Scientist: How does a small protein grip a helical surface that mixes oily and aromatic side chains with charged ones? That is the problem posed by SirA, the sporulation inhibitor of replication from Halobacillus.

The target sequence is MQFAVYAVKRDVTEKYYYKVDLLKRFFEECHNFSSSPIYMNQLDYITTHFSFYDWLKKIHGNHTDLKERLFDCEINYDILDGKNCCCLFQCDSLWQAERVLFQPLRMCDQTFFIIEESGEHYGWISPLISQRLLS

The starting design, an 88-residue minibinder, is SKEKLDEIRKKRKEKGEENSYYSEGAVAALQVFLGAMFGEEGVKKLTEEEFKKKYREILEEDGYSEEEIEIILEEIVEAFKKVKEELA

Here is the predicted structure of the unmutated complex.
């Protein structure tokens, strides 16, 4: 299984929290046309920088499995000026994704949007405190 | 010039960028972008002329040439019209 993970700006999260299908289409379009300056500019406006490897390494310690599971997205760095707004995560199951990726991501003060490569699993990964506030 | 514009259009075709304004994905992407910038009610009030003016400013700040801007605006205006239909 493979997940694409996007770090989303807070004000965008607030505006689009209930429009999950629209956001899924947005990120899929940006992925399919990742060489397009138009989509990369739109992606840049919607997203924020997040150091996925450094955060997950901080939570899990020195595990070689992270280097074998976590990959940078192929995005035009000239347009994004070195910004890292997304990553790819390889896993064997949803259980592994929950333990290794989703739970650690909920522990920081950043909201993420995830899309599994088949399109069957997608949605928000929100900070635990923000989830309490939204409920 | 026309020759310069045609050369830029050819390069965009070779990169696979020319079809962005006809897809449902392109419309969704622009809707998310404009909604993030102006809010849904702001987008409903936005005219085609106001959209083109604002998007030109964004492209100029990002360093696009006048020729590139004209081509990009031609493409993105069709998606904007569909965004307005979706919000109607």
């Amino acid at each position: 299984m493979q997940f694409a993970v996007y770090a989303v700006k807070r004000d965008v999260t607030e505006k689009y929290y209930y429009k999950v299908d629209l956001l899924k289409r947005f990120f899929e379009e940006c992925h399919n046309f990742s060489s397009s300056p138009i989509y990369m500019n739109q992606l840049d406006y919607i997203t924020t920088h997040f150091s996925f490897y450094d955060w997950l390494k901080k939570i899990h310690g020195n595990h070689t499995d992270l280097k074998e599971r976590l990959f940078d997205c192929e995005i035009n760095y000239d347009i994004l000026d070195g910004k890292n707004c997304c990553c790819l995560f390889q896993c064997d199951s949803l259980w592994q994704a929950e333990r290794v990726l989703f739970q650690p991501l909920r522990m920081c003060d950043q909201t993420f949007f995830i899309i599994e490569e088949s399109g069957e699993h997608y949605g928000w990964i929100s900070p635990l405190i923000s989830q309490r506030l939204l409920s | 010039s026309k020759e310069k514009l045609d050369e830029i259009r050819k390069k965009r075709k070779e990169k696979g960028e020319e079809n962005s304004y006809y897809s449902e994905g392109a419309v969704a992407a622009l809707q998310v972008f404009l909604g993030a910038m102006f809010g849904e009610e702001g987008v409903k009030k936005l005219t085609e002329e106001e959209f083109k003016k604002k998007y030109r400013e964004i492209l100029e700040e990002d360093g696009y040439s006048e020729e590139e801007i004209e081509i990009i605006l031609e493409e993105i205006v069709e998606a904007f019209k569909k965004v307005k239909e979706e919000l109607a």

Colleague: It has to cover the nonpolar patches without crowding them or cutting polar groups off from water and partners. All the structures and binding effects here are computational predictions that experiments would have to confirm.

Scientist: Take D62N. The binder's Asp62, in helix 4, hydrogen-bonds to the target's Asn41. What does the amide do?

Colleague: The predicted effect is positive, and this variant becomes the template, the design on which further mutations are made. Asn62 gives up the hydrogen bond and rests against the target's Pro37. A neutral group may be easier than a carboxylate to place beside that nonpolar ring.

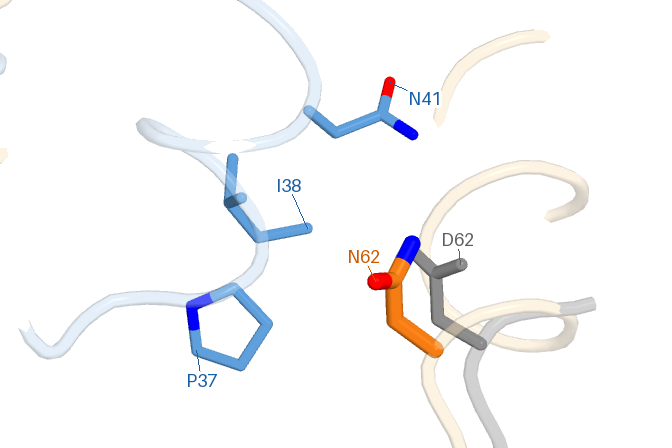
D62N near the target's Pro37, Ile38 and Asn41, with the old binder overlaid on the new pose; the old side chain is gray, the new one orange and the target blue. Each close-up shows one of several predicted models, with close polar atoms joined by dashes; some don't hold up in repeat predictions, and the text doesn't count them.

Scientist: What about G25R? Gly25, in the binder's helix 2, only grazes the target's Glu29.

Colleague: It is predicted to be harmful. The arginine forms a salt bridge with Glu29 and lies against the target's Arg25 and Glu28, while the binder's Glu24 loses its bridge to that Arg25. Bulk and positive charge beside another arginine may cost more than the new pair returns.

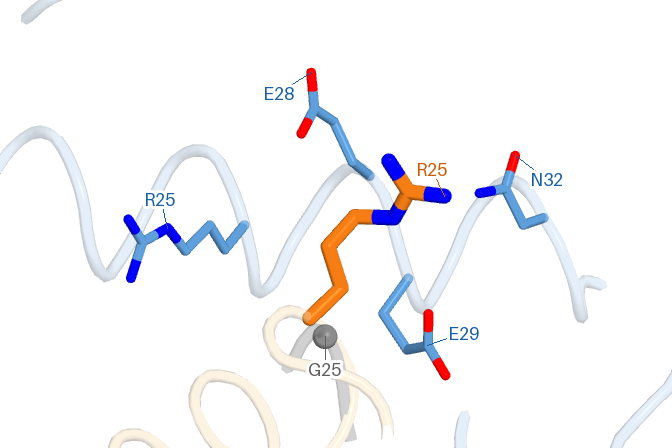
G25R with the target's Arg25, Glu28, Glu29 and Asn32.

Scientist: Also in helix 2, Val32 nestles among the target's Tyr16, Leu22, Leu23, Phe26 and Ile46, with a backbone hydrogen bond to Tyr16. How does V32E fare?

Colleague: The predicted effect is strongly negative. The variant has no reliable binding pose, so its contacts cannot be described. Presumably this oily pocket would strip the water from a carboxylate without offering a countercharge.

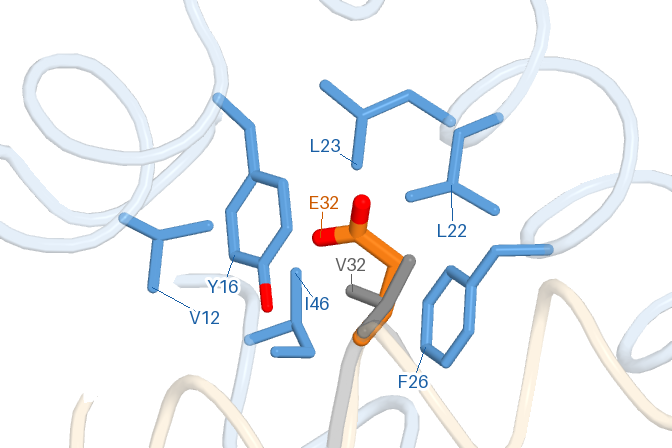
V32E, laid onto the earlier pose, among the target's Val12, Tyr16, Leu22, Leu23, Phe26 and Ile46.

Scientist: Glu40, in the binder's helix 3, forms a salt bridge with the target's Lys19. And with E40Q?

Colleague: That is predicted to be very harmful. Gln40 hardly reaches the lysine. Since glutamine has nearly the same shape as glutamate, the negative charge is probably what matters.

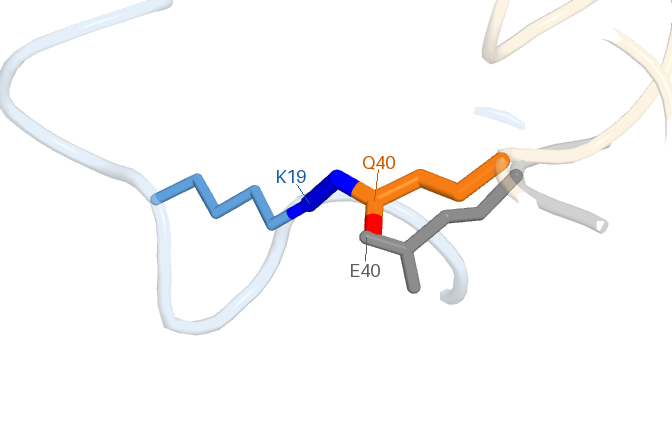
E40Q beside the target's Lys19.

Scientist: L87D changes a leucine near the end of helix 5 that has no lasting contact with the target.

Colleague: Its predicted effect is negative. Asp87 makes no steady contact either, and the bridge from the binder's Glu24 to the target's Arg25 disappears. The contacts offer no clear explanation, though aspartate favors helices less than leucine does and might unsettle the binder's fold.

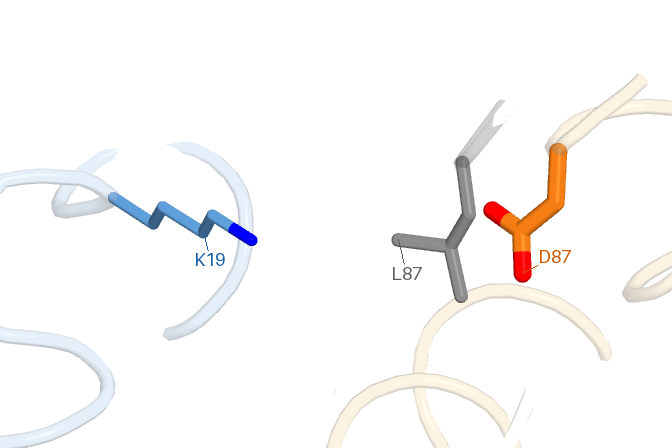
L87D with the target's Lys19.

Scientist: Y21F removes the hydroxyl from a binder loop residue, which also has no steady target contact in the template.

Colleague: The mutation is predicted to be harmless but no gain, so Tyr21 stays. Phe21 remains clear of the target. The same Glu24 bridge is lost here without penalty, which suggests that it counts for little.

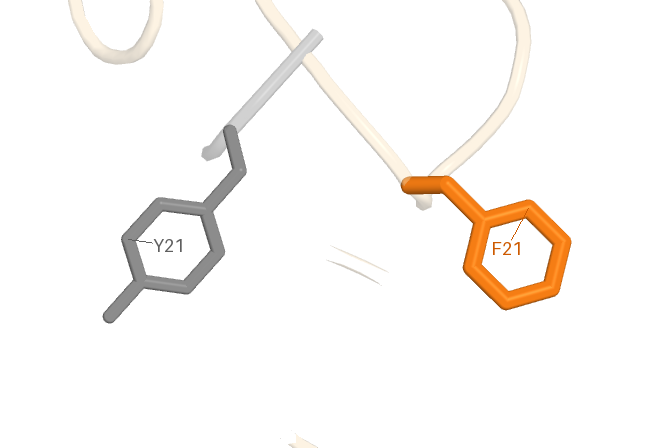
Y21F, with the old binder overlaid on the new pose and no target residue near enough to draw.

Scientist: Back in helix 2, Ala29 sits against the target's Glu29 and Tyr39. What happens with A29K?

Colleague: The predicted effect is negative, and large. Lysine keeps both contacts, adds the target's Phe26 and Cys30, and hydrogen-bonds to its Gln42, yet forms no salt bridge with Glu29. A long, charged side chain is probably wedged into a space suited to a methyl group.

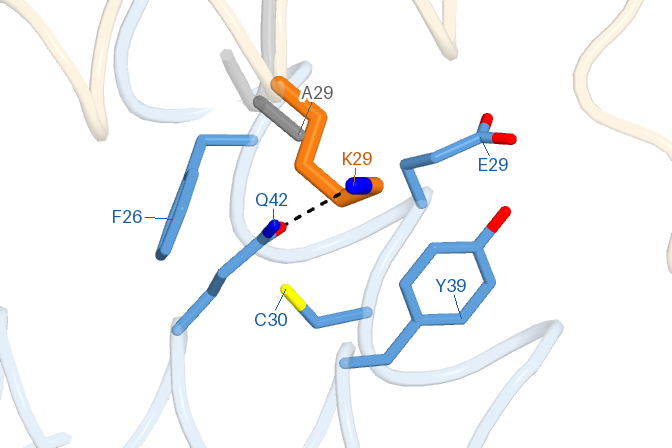
A29K among the target's Phe26, Glu29, Cys30, Tyr39 and Gln42.

Scientist: One helical turn along, the binder's Phe33 lies against the target's Gln42 and Tyr45. How about F33L?

Colleague: It is predicted to be highly harmful. Leucine touches the same two residues, so the list of partners does not explain it. My inference is that a broad, flat ring covers this surface better than a smaller, branched side chain.

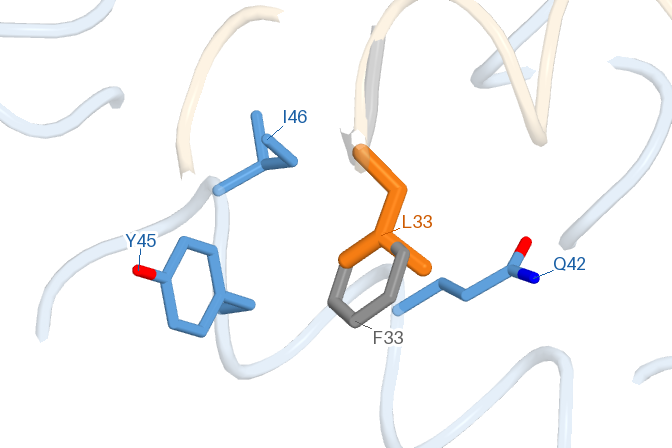
F33L with the target's Gln42, Tyr45 and Ile46.

Scientist: A26Y puts a ring on helix 2, where the template's alanine just brushes the target's Glu29 and Tyr39.

Colleague: Here the predicted effect is sharply negative. Tyr26 does reach the target's Ile38 and Tyr39, but accommodating it may keep the rest of the helix from settling properly. An alanine with little contact need not have spare room around it.

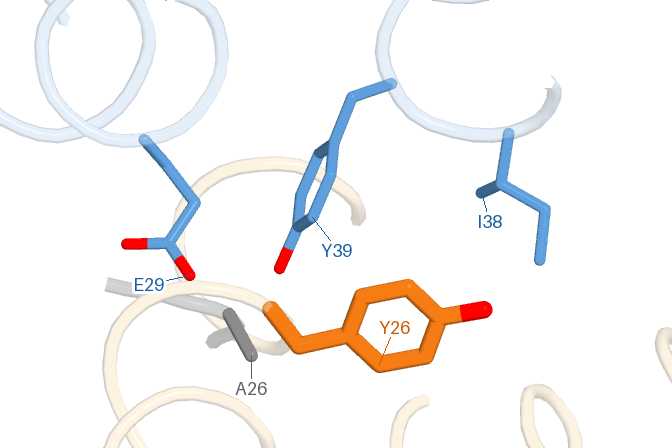
A26Y beside the target's Glu29, Ile38 and Tyr39.

Scientist: The binder's Ala36, again in helix 2, touches the target's Tyr45 and makes backbone hydrogen bonds to its Lys15 and Tyr16. What does A36L do?

Colleague: It is predicted to be very harmful. Leucine contacts the target's Val12, Tyr16, Tyr45 and Ile46, but of the two hydrogen bonds keeps only the one to Tyr16. Nearby, the binder's Gln31 loses its own bond to Tyr16, and its Met37 leaves Tyr45. The extra bulk seems to pry this end of the helix away.

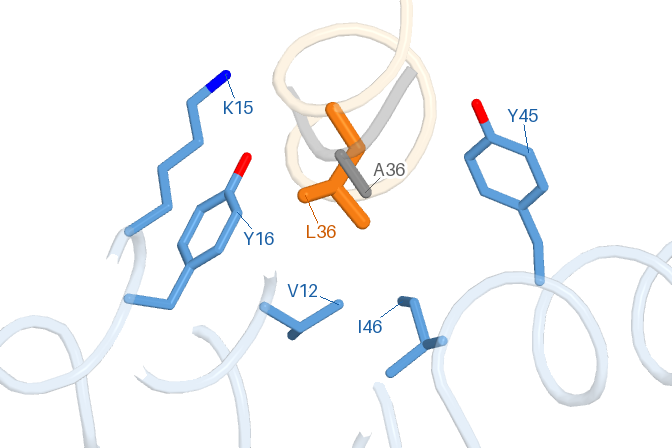
A36L among the target's Val12, Lys15, Tyr16, Tyr45 and Ile46.

Scientist: N62S revisits the template's asparagine, which rests on the target's Pro37.

Colleague: The predicted effect is neutral, and Asn62 is retained. Serine hydrogen-bonds to the target's Asn41, as aspartate does, and the binder's Ser20 and Tyr21 pick up contacts while its Val32 loses one. With both uncharged residues doing comparably, shedding the charge looks more important than which neighbor position 62 touches.

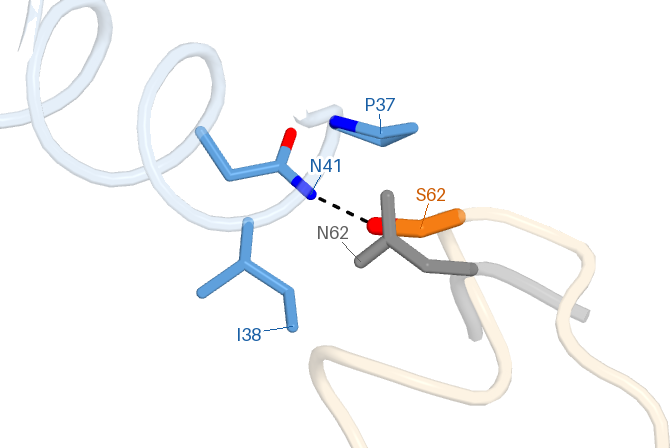
N62S near the target's Pro37, Ile38 and Asn41.

Scientist: Gln31, in helix 2, leans on the target's Leu22 and has a backbone hydrogen bond to its Tyr16. What comes of Q31F?

Colleague: A large negative effect is predicted. Phe31 keeps both interactions and adds packing against Tyr16, while the binder's Arg12 and Lys15 find new partners. These contacts do not account for the result; perhaps a rigid ring fits less well than a flexible, polar side chain.

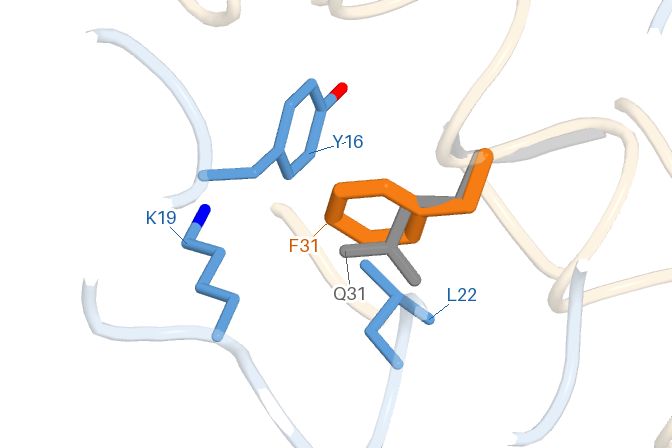
Q31F with the target's Tyr16, Lys19 and Leu22.

Scientist: A29Y tries an aromatic residue in place of the alanine that meets the target's Glu29 and Tyr39.

Colleague: That is predicted to be severely harmful, and no trustworthy pose emerges. Lysine and tyrosine differ greatly in chemistry but are both much larger than alanine, so lack of room is the simplest reading.

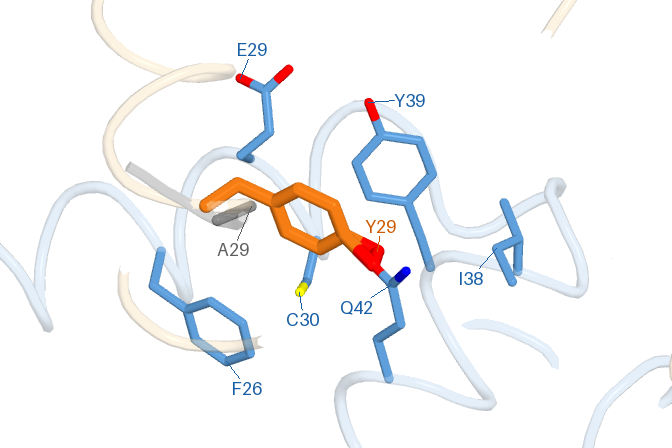
A29Y with the target's Phe26, Glu29, Cys30, Ile38, Tyr39 and Gln42.

Scientist: In helix 1, the binder's Lys15 has no consistent target contact in the template. How does K15L compare?

Colleague: It is predicted to be harmless, without benefit, so the lysine stays. Leu15 only skims the target's Phe33, probably burying too little surface to matter. The Glu24 salt bridge again drops out at no apparent cost.

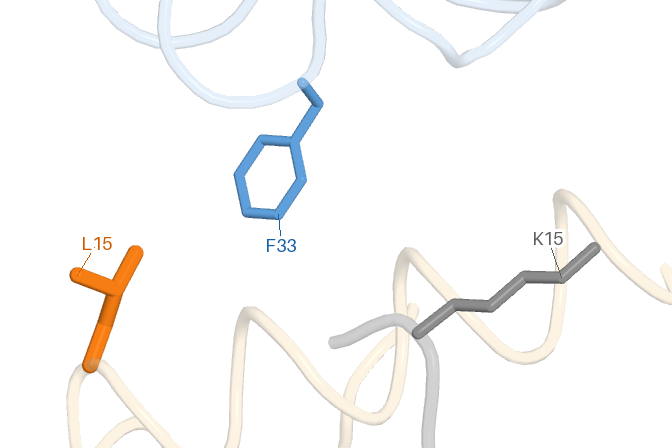
K15L near the target's Phe33, with the old binder overlaid on the new pose.

Scientist: And A28M? That helix 2 alanine rests against the target's Arg25.

Colleague: The predicted effect is negative. Methionine keeps Arg25 and reaches the target's Leu22, but the binder's Val32 loses touch with Leu23 and Ile46 in its pocket. The longer side chain may gain a contact at the rim by lifting the valine partly out.

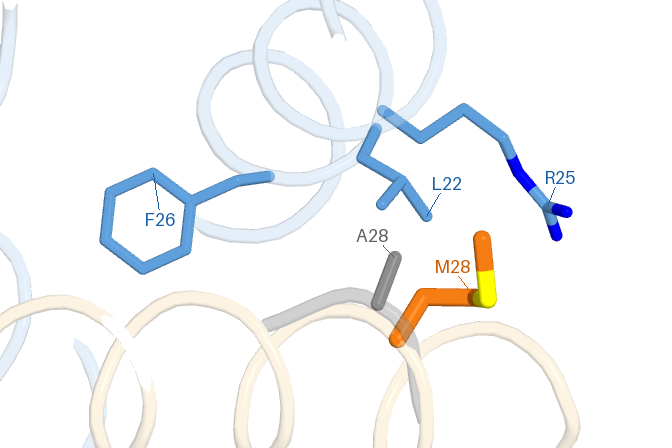
A28M beside the target's Leu22, Arg25 and Phe26.

Scientist: E24K reverses the charge on the binder's Glu24, the helix 2 residue paired with the target's Arg25.

Colleague: It is predicted to be harmless, and the template keeps its glutamate. Lys24 ends up near the like-charged arginine, yet the design fares about the same. Water may screen these charges. Compare Glu40, where merely removing the charge has a large predicted cost: salt bridges are not all equally valuable.

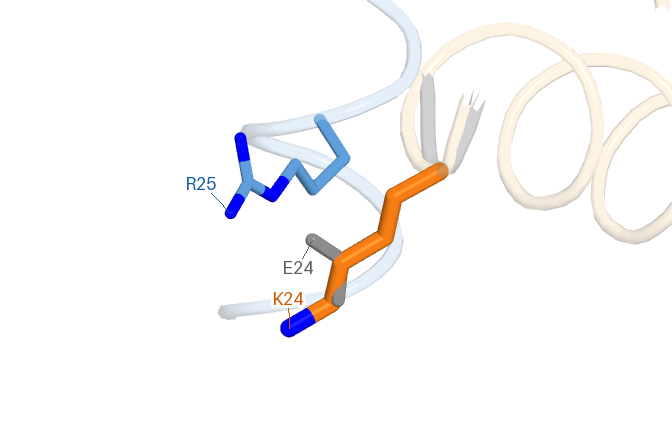
E24K beside the target's Arg25.

Scientist: Y22N changes a binder loop tyrosine that makes no steady contact with the target.

Colleague: This one is predicted to be helpful, and it joins D62N in the template. Asn22 makes no steady contact itself, but its neighbor Tyr21 now hydrogen-bonds to the target's Ser36 and lies against its Ile38 and Tyr39. The benefit appears indirect: asparagine may let the loop bend so that Tyr21 is presented to the target.

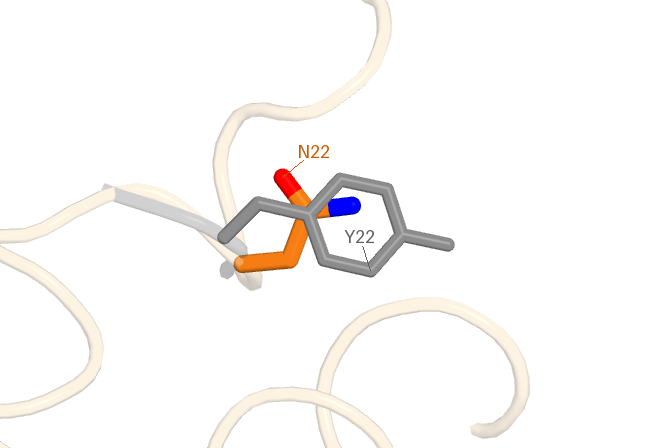
Y22N, with no target residue near enough to draw.

Scientist: What of I72L, in helix 5? The binder's Ile72 touches the target's Ile38 in the starting design, but has no steady contact in the current template.

Colleague: The predicted effect is positive, so the template takes it on. Leu72 packs against Ile38, perhaps because branching farther from the backbone gives it a better reach. The binder's Lys15 gains a backbone hydrogen bond to the target's Ser35, and its Glu17 meets Ser36 and Pro37. Meanwhile the binder's Tyr55 leaves Ile38 and its Ala29 leaves Glu29, so the gain may reflect a wider adjustment.

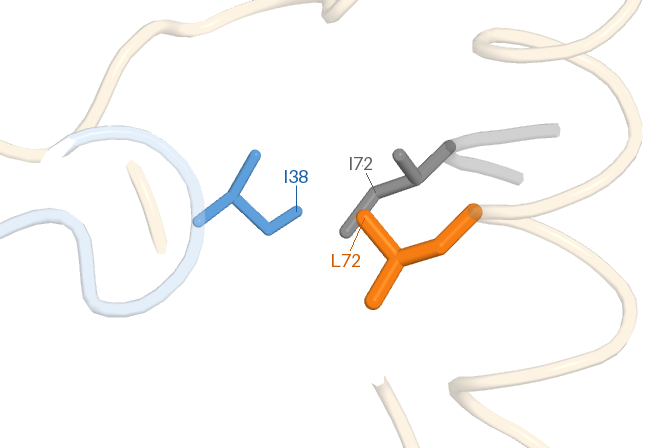
I72L with the target's Ile38.

Scientist: The binder's loop residue Glu18 touches the target's Phe33 and Tyr39 and sits close to the like-charged Glu29. How does E18I do?

Colleague: It is predicted to be harmless but no improvement, and Glu18 stays. Ile18 has no steady target contact, and the new contacts of the binder's Lys15 and Glu17 vanish, although its Ala29 regains Glu29. Relief from repulsion may roughly offset the lost packing.

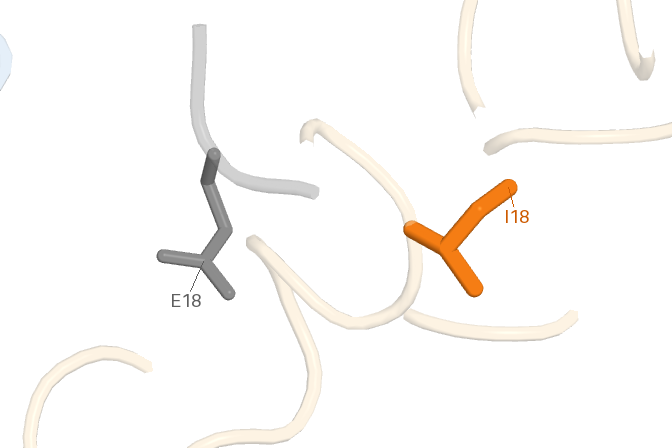
E18I, with the old binder overlaid on the new pose and no target residue near enough to draw.

Scientist: Which design comes out best overall?

Colleague: The one carrying Y22N/D62N/I72L. It is predicted to be far better than the start, and its interface is modelled with confidence.

Its sequence is SKEKLDEIRKKRKEKGEENSYNSEGAVAALQVFLGAMFGEEGVKKLTEEEFKKKYREILEENGYSEEEIEILLEEIVEAFKKVKEELA

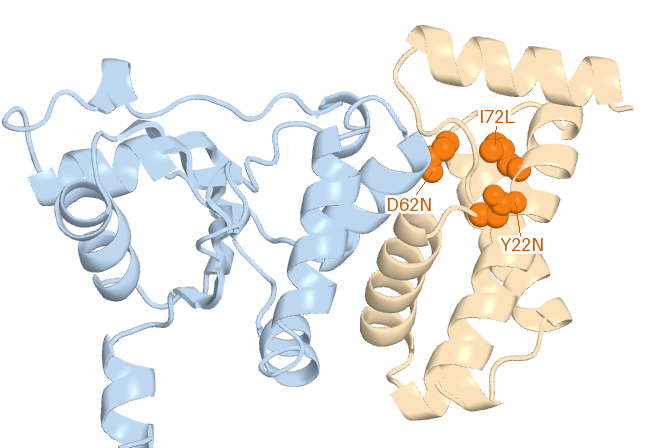
The final complex, with the target pale blue, the binder pale orange and the side chains that differ from the start as orange spheres.

Scientist: So what does this target want from a binder?

Colleague: The predictions favor a closely seated helix 2. Its Val32 supplies a nonpolar side chain to the pocket lined by the target's Tyr16, Leu22, Phe26 and Ile46, and its Phe33 lays a ring against the target's Gln42 and Tyr45. Binder positions 25, 26, 28, 29 and 36 do best kept small, as glycine or alanine, and glutamine is preferred over phenylalanine at 31. Beyond that helix, the binder's Glu40 should keep its charge opposite the target's Lys19.

The predicted gains gather around the target's Ser36 to Tyr39. They favor an uncharged polar residue at binder position 62, leucine at 72, and asparagine at 22, which seems to help the binder's Tyr21 engage. Binder positions 15, 18 and 24 tolerate the substitutions tried.

The predictions argue against a charge in the valine's pocket, aspartate at binder position 87, and added bulk on the contact face of helix 2, even when the larger side chain touches more of the target.